# A nanobody against a carboxymuconolactone decarboxylase-like protein

The target was a bacterial protein containing a carboxymuconolactone decarboxylase-like domain.

Target sequence: MSNEEARKRTQETAKRLFAGGAKLDPPYLLWREFDRDLANDFSMFITGNLYSRTVLTLPERQMVACAMLAALRAGDELRLHVNAALNVGCDPKKLAEVFFQVATYAGMPAVNEALHVYKEVLTERGQWPLK

Starting nanobody, numbered sequentially along the chain: QVQLQESGGGLVQAGGSLRLSCAASGRTDDLNVMGWFRKAPGKEREFVAAILWFYDVIYYADSVKGRFAFSRDNAKNTVYLQMNSLKPEDTAVYYCVAPEILSGSIRGYKKYNYWGQGTQVTVSS

All structures and binding changes described here were computational predictions, not experimental observations.

## CDR3 and the target surface around D25

The binder bearing I106V and R107Y was predicted to stick to the target about as well as the starting design, which remained the reference for comparison. In CDR3, the shorter V106 kept the backbone hydrogen bond to target D25 but no longer reached target L29. Y107 lay against target K23 as arginine had, without the clash of positive charges. Any relief may have been offset elsewhere, as binder D30 lost its salt bridge to target R32 and binder L52 lost contact with target Y28.

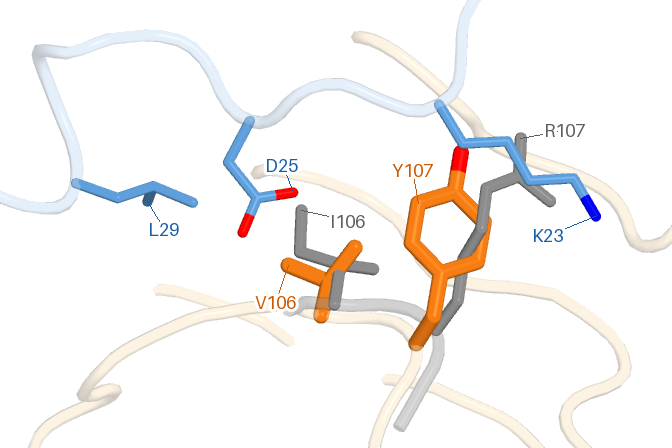
I106V and R107Y near target K23, D25 and L29, with old side chains in gray, new ones in orange and target residues in blue. Here and below, any dashes link polar atoms that lie close in one sampled model; some don't hold up in repeat predictions, and the text doesn't count them.

Following G104T, the modelled binder held the target about as strongly as before, and the reference stood. The CDR3 glycine had only grazed target D25, and threonine merely brushed target L29 and E33. A small side chain apparently fitted here without adding anything useful.

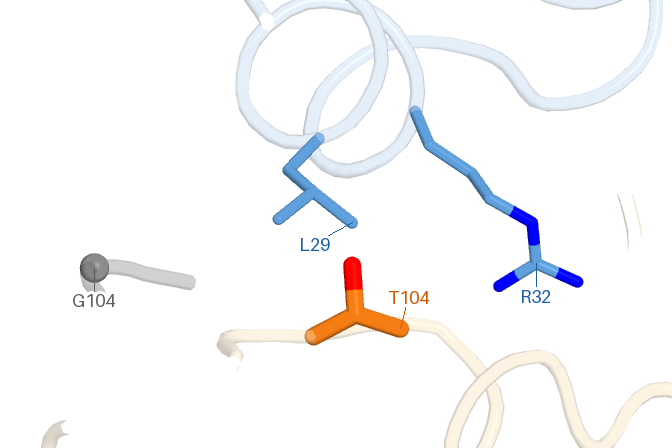
G104T near target L29 and R32, with the old binder laid onto the new pose.

The S105N and K111R substitutions in CDR3 were together roughly neutral for predicted affinity and were not kept. Position 105 stayed at the fringe, while R111 turned a glancing contact with target D25 into a salt bridge. However, the salt bridge between binder framework residue D62 and target K23 disappeared, so one ion pair may simply have replaced another.

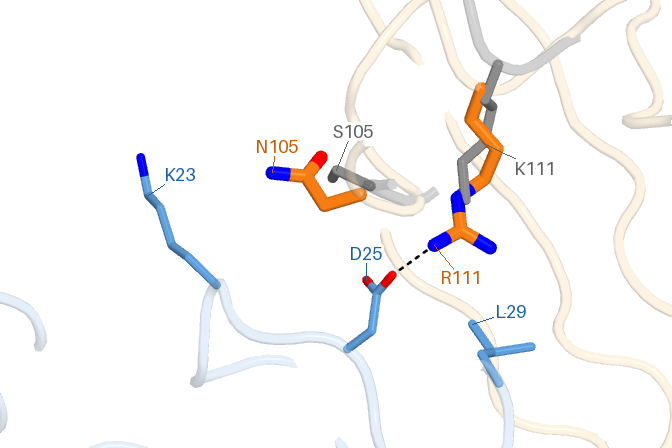
S105N and K111R near target K23, D25 and L29.

## CDR2 and its flanking loops

The mutant bearing Y55L and I106Q was predicted to bind less well than the reference. In CDR2, Y55 had nestled among target T10, A14, F18, P26, Y28 and S43, donating or accepting a hydrogen bond at S43. Leucine offers neither the ring nor the hydroxyl, and glutamine put a polar group where I106 had met target L29. The mutant could not be placed reliably on the target, and either change could have contributed.

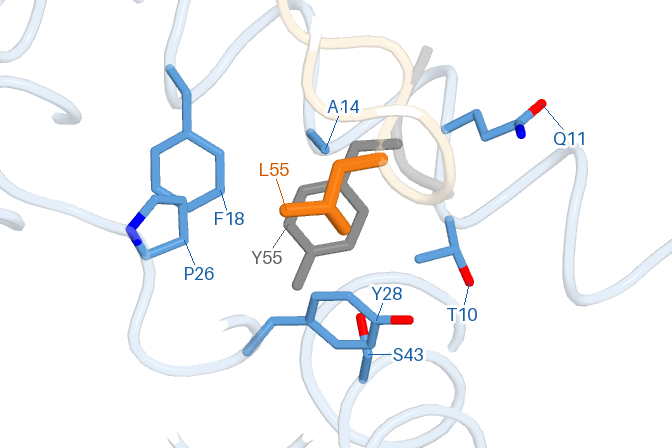
Y55L among target T10, A14, F18, P26, Y28 and S43.

Following D29E in CDR1 and G104F in CDR3, computed binding was weaker. Binder D29 had only skimmed target R36, and G104 target D25, so the old contacts explained little, and no dependable new pose emerged. Since threonine had been tolerated at 104, the bulk of phenylalanine was a possible cause, though the longer acid at 29 could not be excluded.

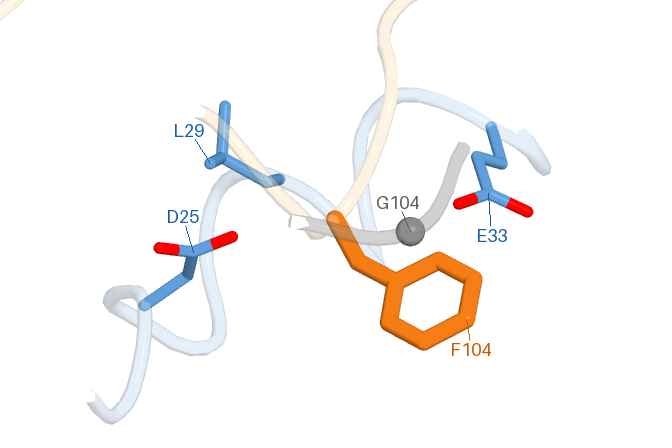
G104F near target D25, L29 and E33, with the mutant laid onto the reference pose.

The Y55L and I106Y substitutions reduced predicted affinity and left the binding mode uncertain. An aromatic residue at 106, beside target D25 and L29, thus did not rescue a binder lacking Y55. The shared Y55L was the simplest explanation for both weakened pairs, although it was never tested alone.

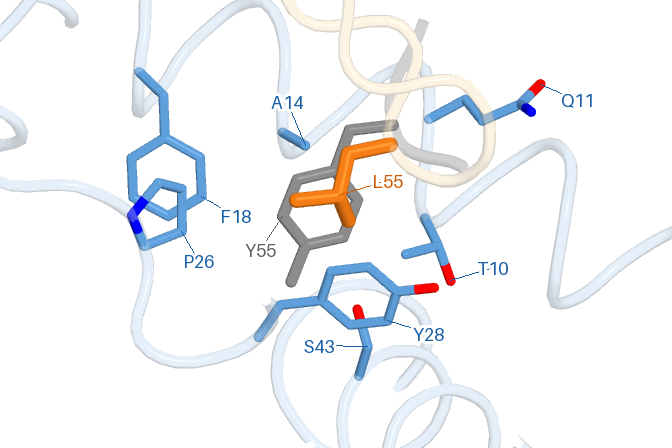
Y55L beside target F18, P26, Y28 and S43.

The binder bearing L52A and V57W, both in CDR2, was expected to stick far less well than the reference. L52 had covered target P26, Y28 and L29, while V57 had rested against target A14 and K15. Alanine probably left a hydrophobic patch bare, and tryptophan may have crowded the helix carrying A14. Without a trustworthy model of the complex, the effects could not be separated.

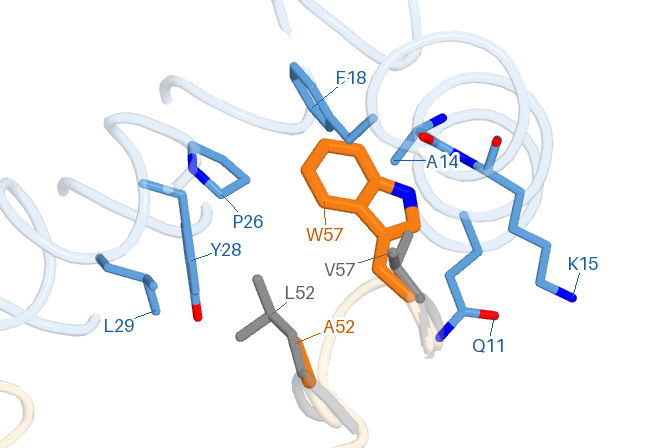
L52A and V57W near target A14, K15, P26, Y28 and L29, with the mutant laid onto the reference pose.

Following I106M, predicted binding was about as strong as before, and the reference was unchanged. Methionine preserved the nonpolar contact with target L29 but lost both the packing and the backbone hydrogen bond at target D25. The salt bridge from binder D62 to target K23 also went. These contacts seemed individually dispensable.

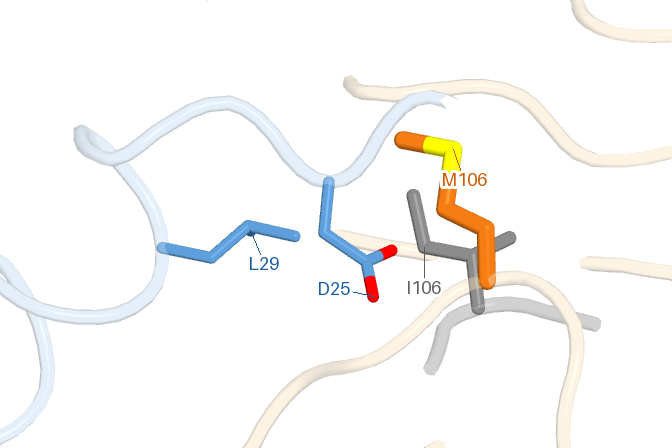
I106M beside target D25 and L29.

The L52N substitution reduced computed affinity, and no convincing pose was found. Asparagine is close to leucine in size, but its amide needs hydrogen-bond partners that the largely nonpolar side chains of target P26, Y28 and L29 would scarcely supply. This single change suggested that position 52 needed hydrophobic character.

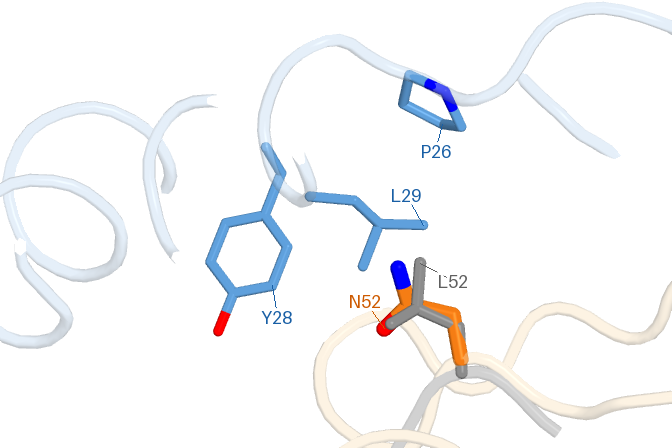
L52N facing target P26, Y28 and L29.

The mutant bearing D56Y was predicted to hold the target less well than the reference. The CDR2 aspartate had touched target Q11 and K15 and formed a salt bridge with the lysine. Tyrosine retained only the Q11 contact. A larger surface apparently could not make up for the missing negative charge.

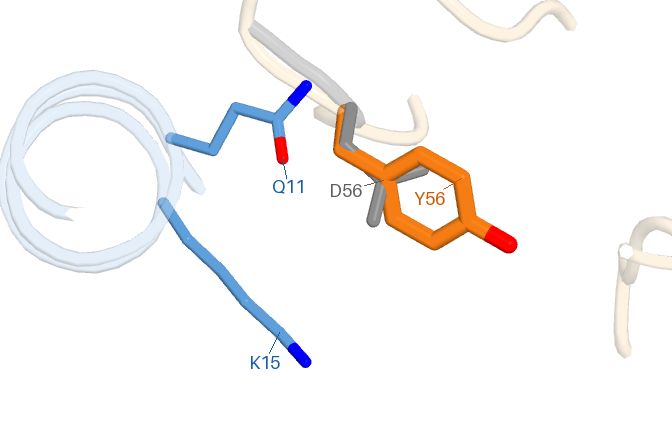
D56Y beside target Q11 and K15.

Following F54N and D56Y, modelled binding was much weaker, and the pose could not be resolved. In CDR2, F54 had sat among target R7, Y28, N40 and M44, its backbone hydrogen-bonded to target Q11. The loss was greater than with D56Y alone, which implicated F54N. A small amide presumably could not fill the space that the ring had occupied between the target's helices.

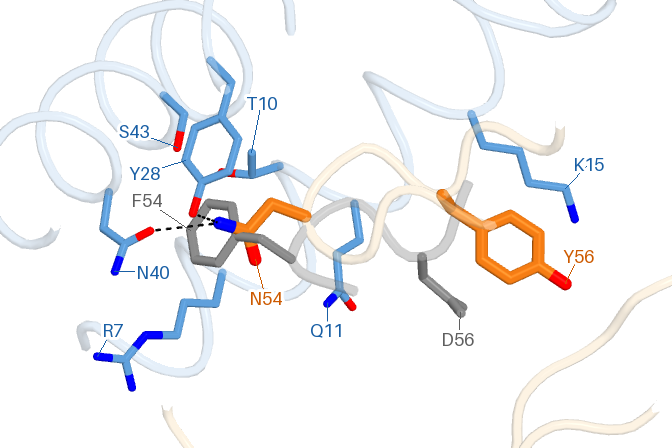
F54N and D56Y near target R7, Q11, K15, Y28 and N40.

The D29Y and V57E substitutions sharply reduced predicted affinity. They removed a CDR1 acid loosely associated with target R36 and put a charge where V57 had met target A14 and K15. Glutamate might seem a natural partner for K15, but it would also face nonpolar A14 and sit next to the binder's own D56. With no reliable pose, this explanation stayed tentative, and D29Y may have contributed.

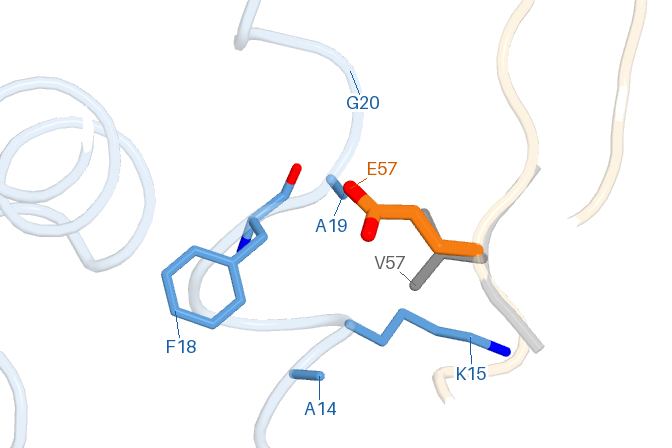
V57E near target A14, K15, F18 and A19.

## The rim of the interface

The binder bearing S103T and S105T was predicted to stick about as well as the reference, still the starting design. Before and after, these CDR3 positions made only faint contact with target E33 and D25, respectively. Threonine kept each hydroxyl, and the added methyl groups apparently found little to cover.

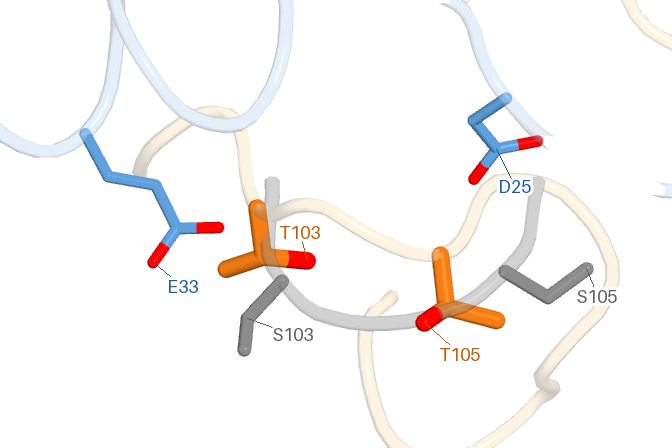
S103T and S105T near target E33 and D25.

Following W53L in CDR2 and I101L in CDR3, the binder was predicted to bind more strongly, and this mutant became the reference. Direct contacts did not explain the gain: position 53 only brushed target Q11 in either form, and 101 had no lasting target contact. Elsewhere, binder Y59 gained a hydrogen bond to the backbone of target F18 and binder R107 a salt bridge to target D25, while binder L52 lost touch with target Y28. One or both substitutions may have adjusted how the loops sat.

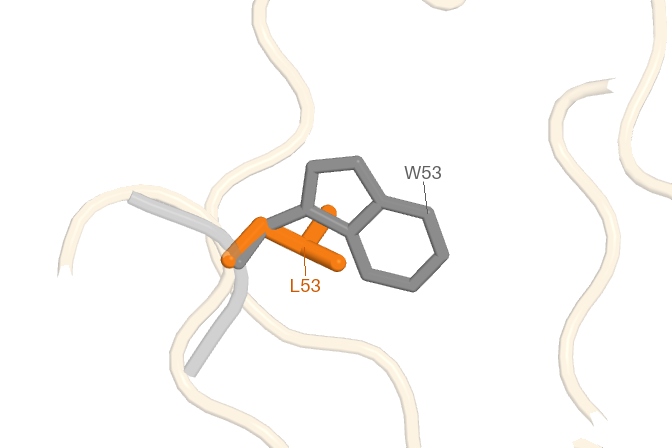
W53L, with no target residue close enough to be drawn.

The D29S and G104R substitutions greatly reduced predicted affinity relative to the new reference, leaving no credible pose. Binder D29 had lain loosely by target R32 and R36, and G104 by target D25 and E33. Arginine among those acids looked plausible by charge, yet the pair did poorly, as had the pair containing G104F. Bulk at 104 or loss of D29 could have been responsible, since both of those mutants altered both positions.

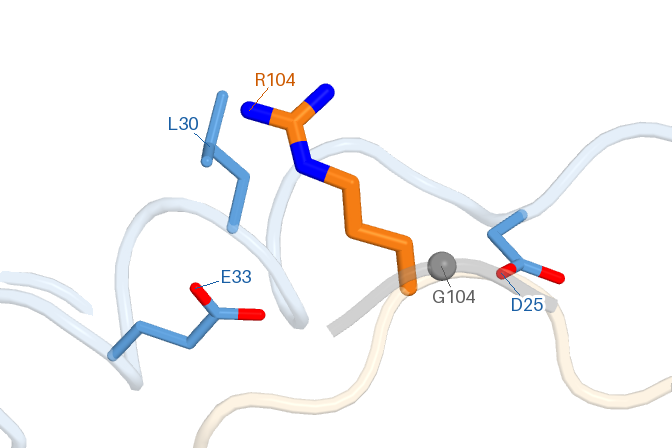
G104R near target D25, L30 and E33.

The mutant bearing N32S and L102V was predicted to stick better than the reference and replaced it, carrying W53L and I101L along. In CDR1, serine maintained asparagine's contact with target R32, whereas in CDR3 the shorter V102 withdrew from target L29. Binder L52 regained target Y28 and binder I106 met target L29, although the recently formed Y59 hydrogen bond and R107 salt bridge vanished. Smaller side chains may have let their neighbours settle closer, but neither substitution could be credited alone.

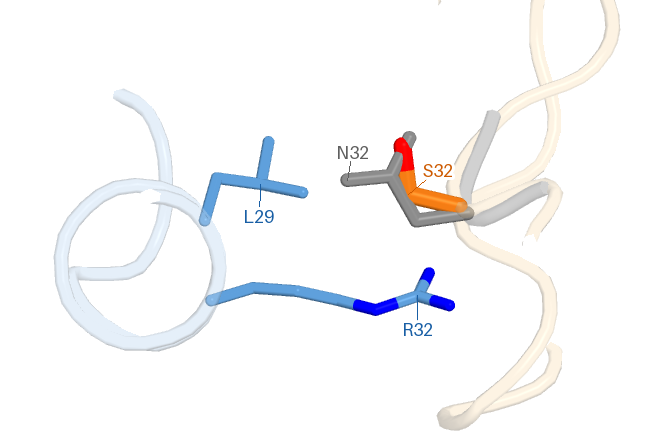
N32S near target L29 and R32.

## The P26–L29 patch and the CDR3 flank

Following L52I, computed binding was stronger, and the substitution was carried into a new reference. Isoleucine covered the same target residues as leucine: P26, Y28 and L29. Around it, binder V57 shifted from target F18 to A19, and the Y59 hydrogen bond to target F18 and R107 salt bridge to target D25 returned. Unlike asparagine or alanine, isoleucine preserved the hydrophobic bulk, and its branching nearer the backbone may have seated CDR2 more favorably.

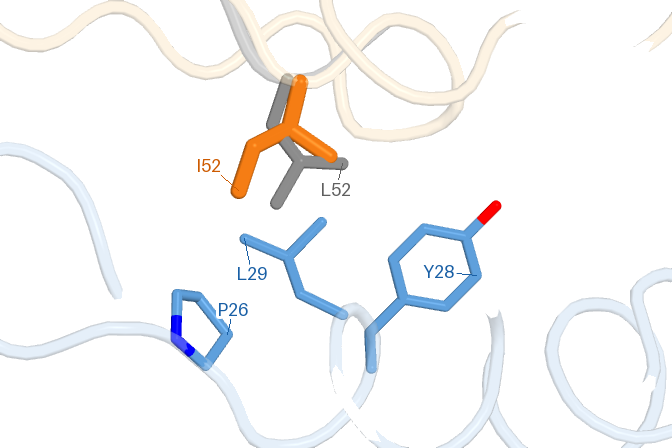
L52I facing target P26, Y28 and L29.

The G108R and K111S substitutions in CDR3 left predicted affinity about the same and were not retained. Position 108 made no persistent target contact in either form, and serine at 111 gave up only a fleeting approach to target E33. Binder V102 took over from I106 against target L29, and binder V57 regained target F18. Both substituted positions seemed too peripheral to matter much.

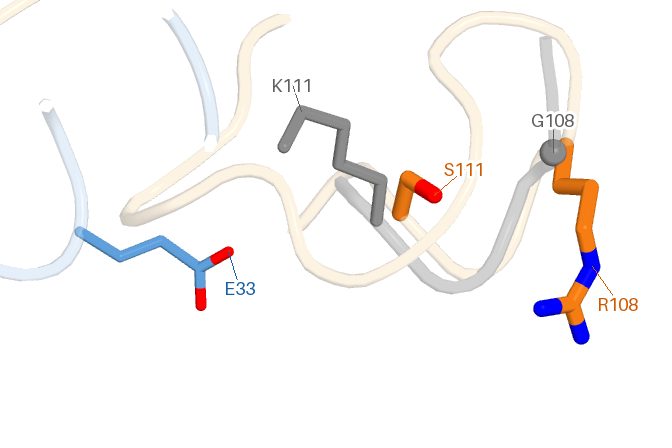
G108R and K111S near target E33.

## What the target favored

The best design overall combined N32S, L52I, W53L, I101L and L102V. It was predicted to bind far better than the starting nanobody, with a confidently modelled interface.

Final sequence: QVQLQESGGGLVQAGGSLRLSCAASGRTDDLSVMGWFRKAPGKEREFVAAIILFYDVIYYADSVKGRFAFSRDNAKNTVYLQMNSLKPEDTAVYYCVAPELVSGSIRGYKKYNYWGQGTQVTVSS

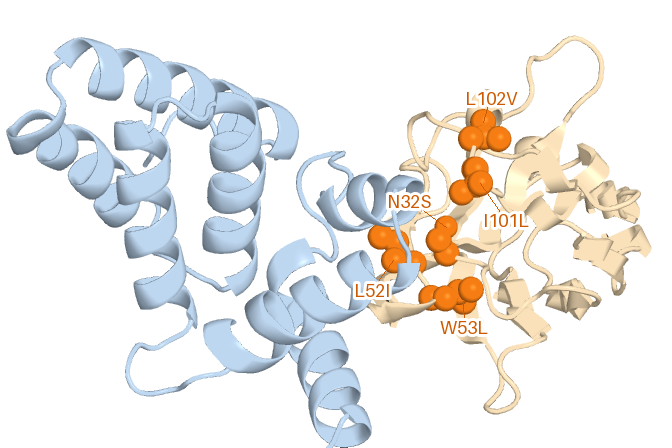
The final complex, with the target in pale blue, the binder in pale orange and side chains differing from the start as orange spheres.

The predictions favored an interface carried by CDR2. The clearest evidence was for an aliphatic side chain at binder position 52, preferably isoleucine, against target P26, Y28 and L29, and for aspartate at 56 opposite target K15. Paired substitutions also supported the aromatic F54 between the target's helices, Y55 with its hydrogen bond to target S43, and a compact nonpolar residue at 57 beside target A14.

Around this core, the final model placed the CDR1 backbone and D30 against target R32 and R36, and CDR3 against target K23, D25, L29 and E33. Positions 103, 105–108 and 111 accepted several changes without predicted gain, even when a salt bridge was added. The favored pairs W53L with I101L and N32S with L102V seemed instead to act indirectly.

The predictions argued against a polar residue at 52, loss of the charge at 56 and removal of either CDR2 ring at 54 or 55. Less certainly, because these changes came only in pairs, they disfavored alanine at 52, bulk or charge at 57, large residues at 104 and replacement of binder D29.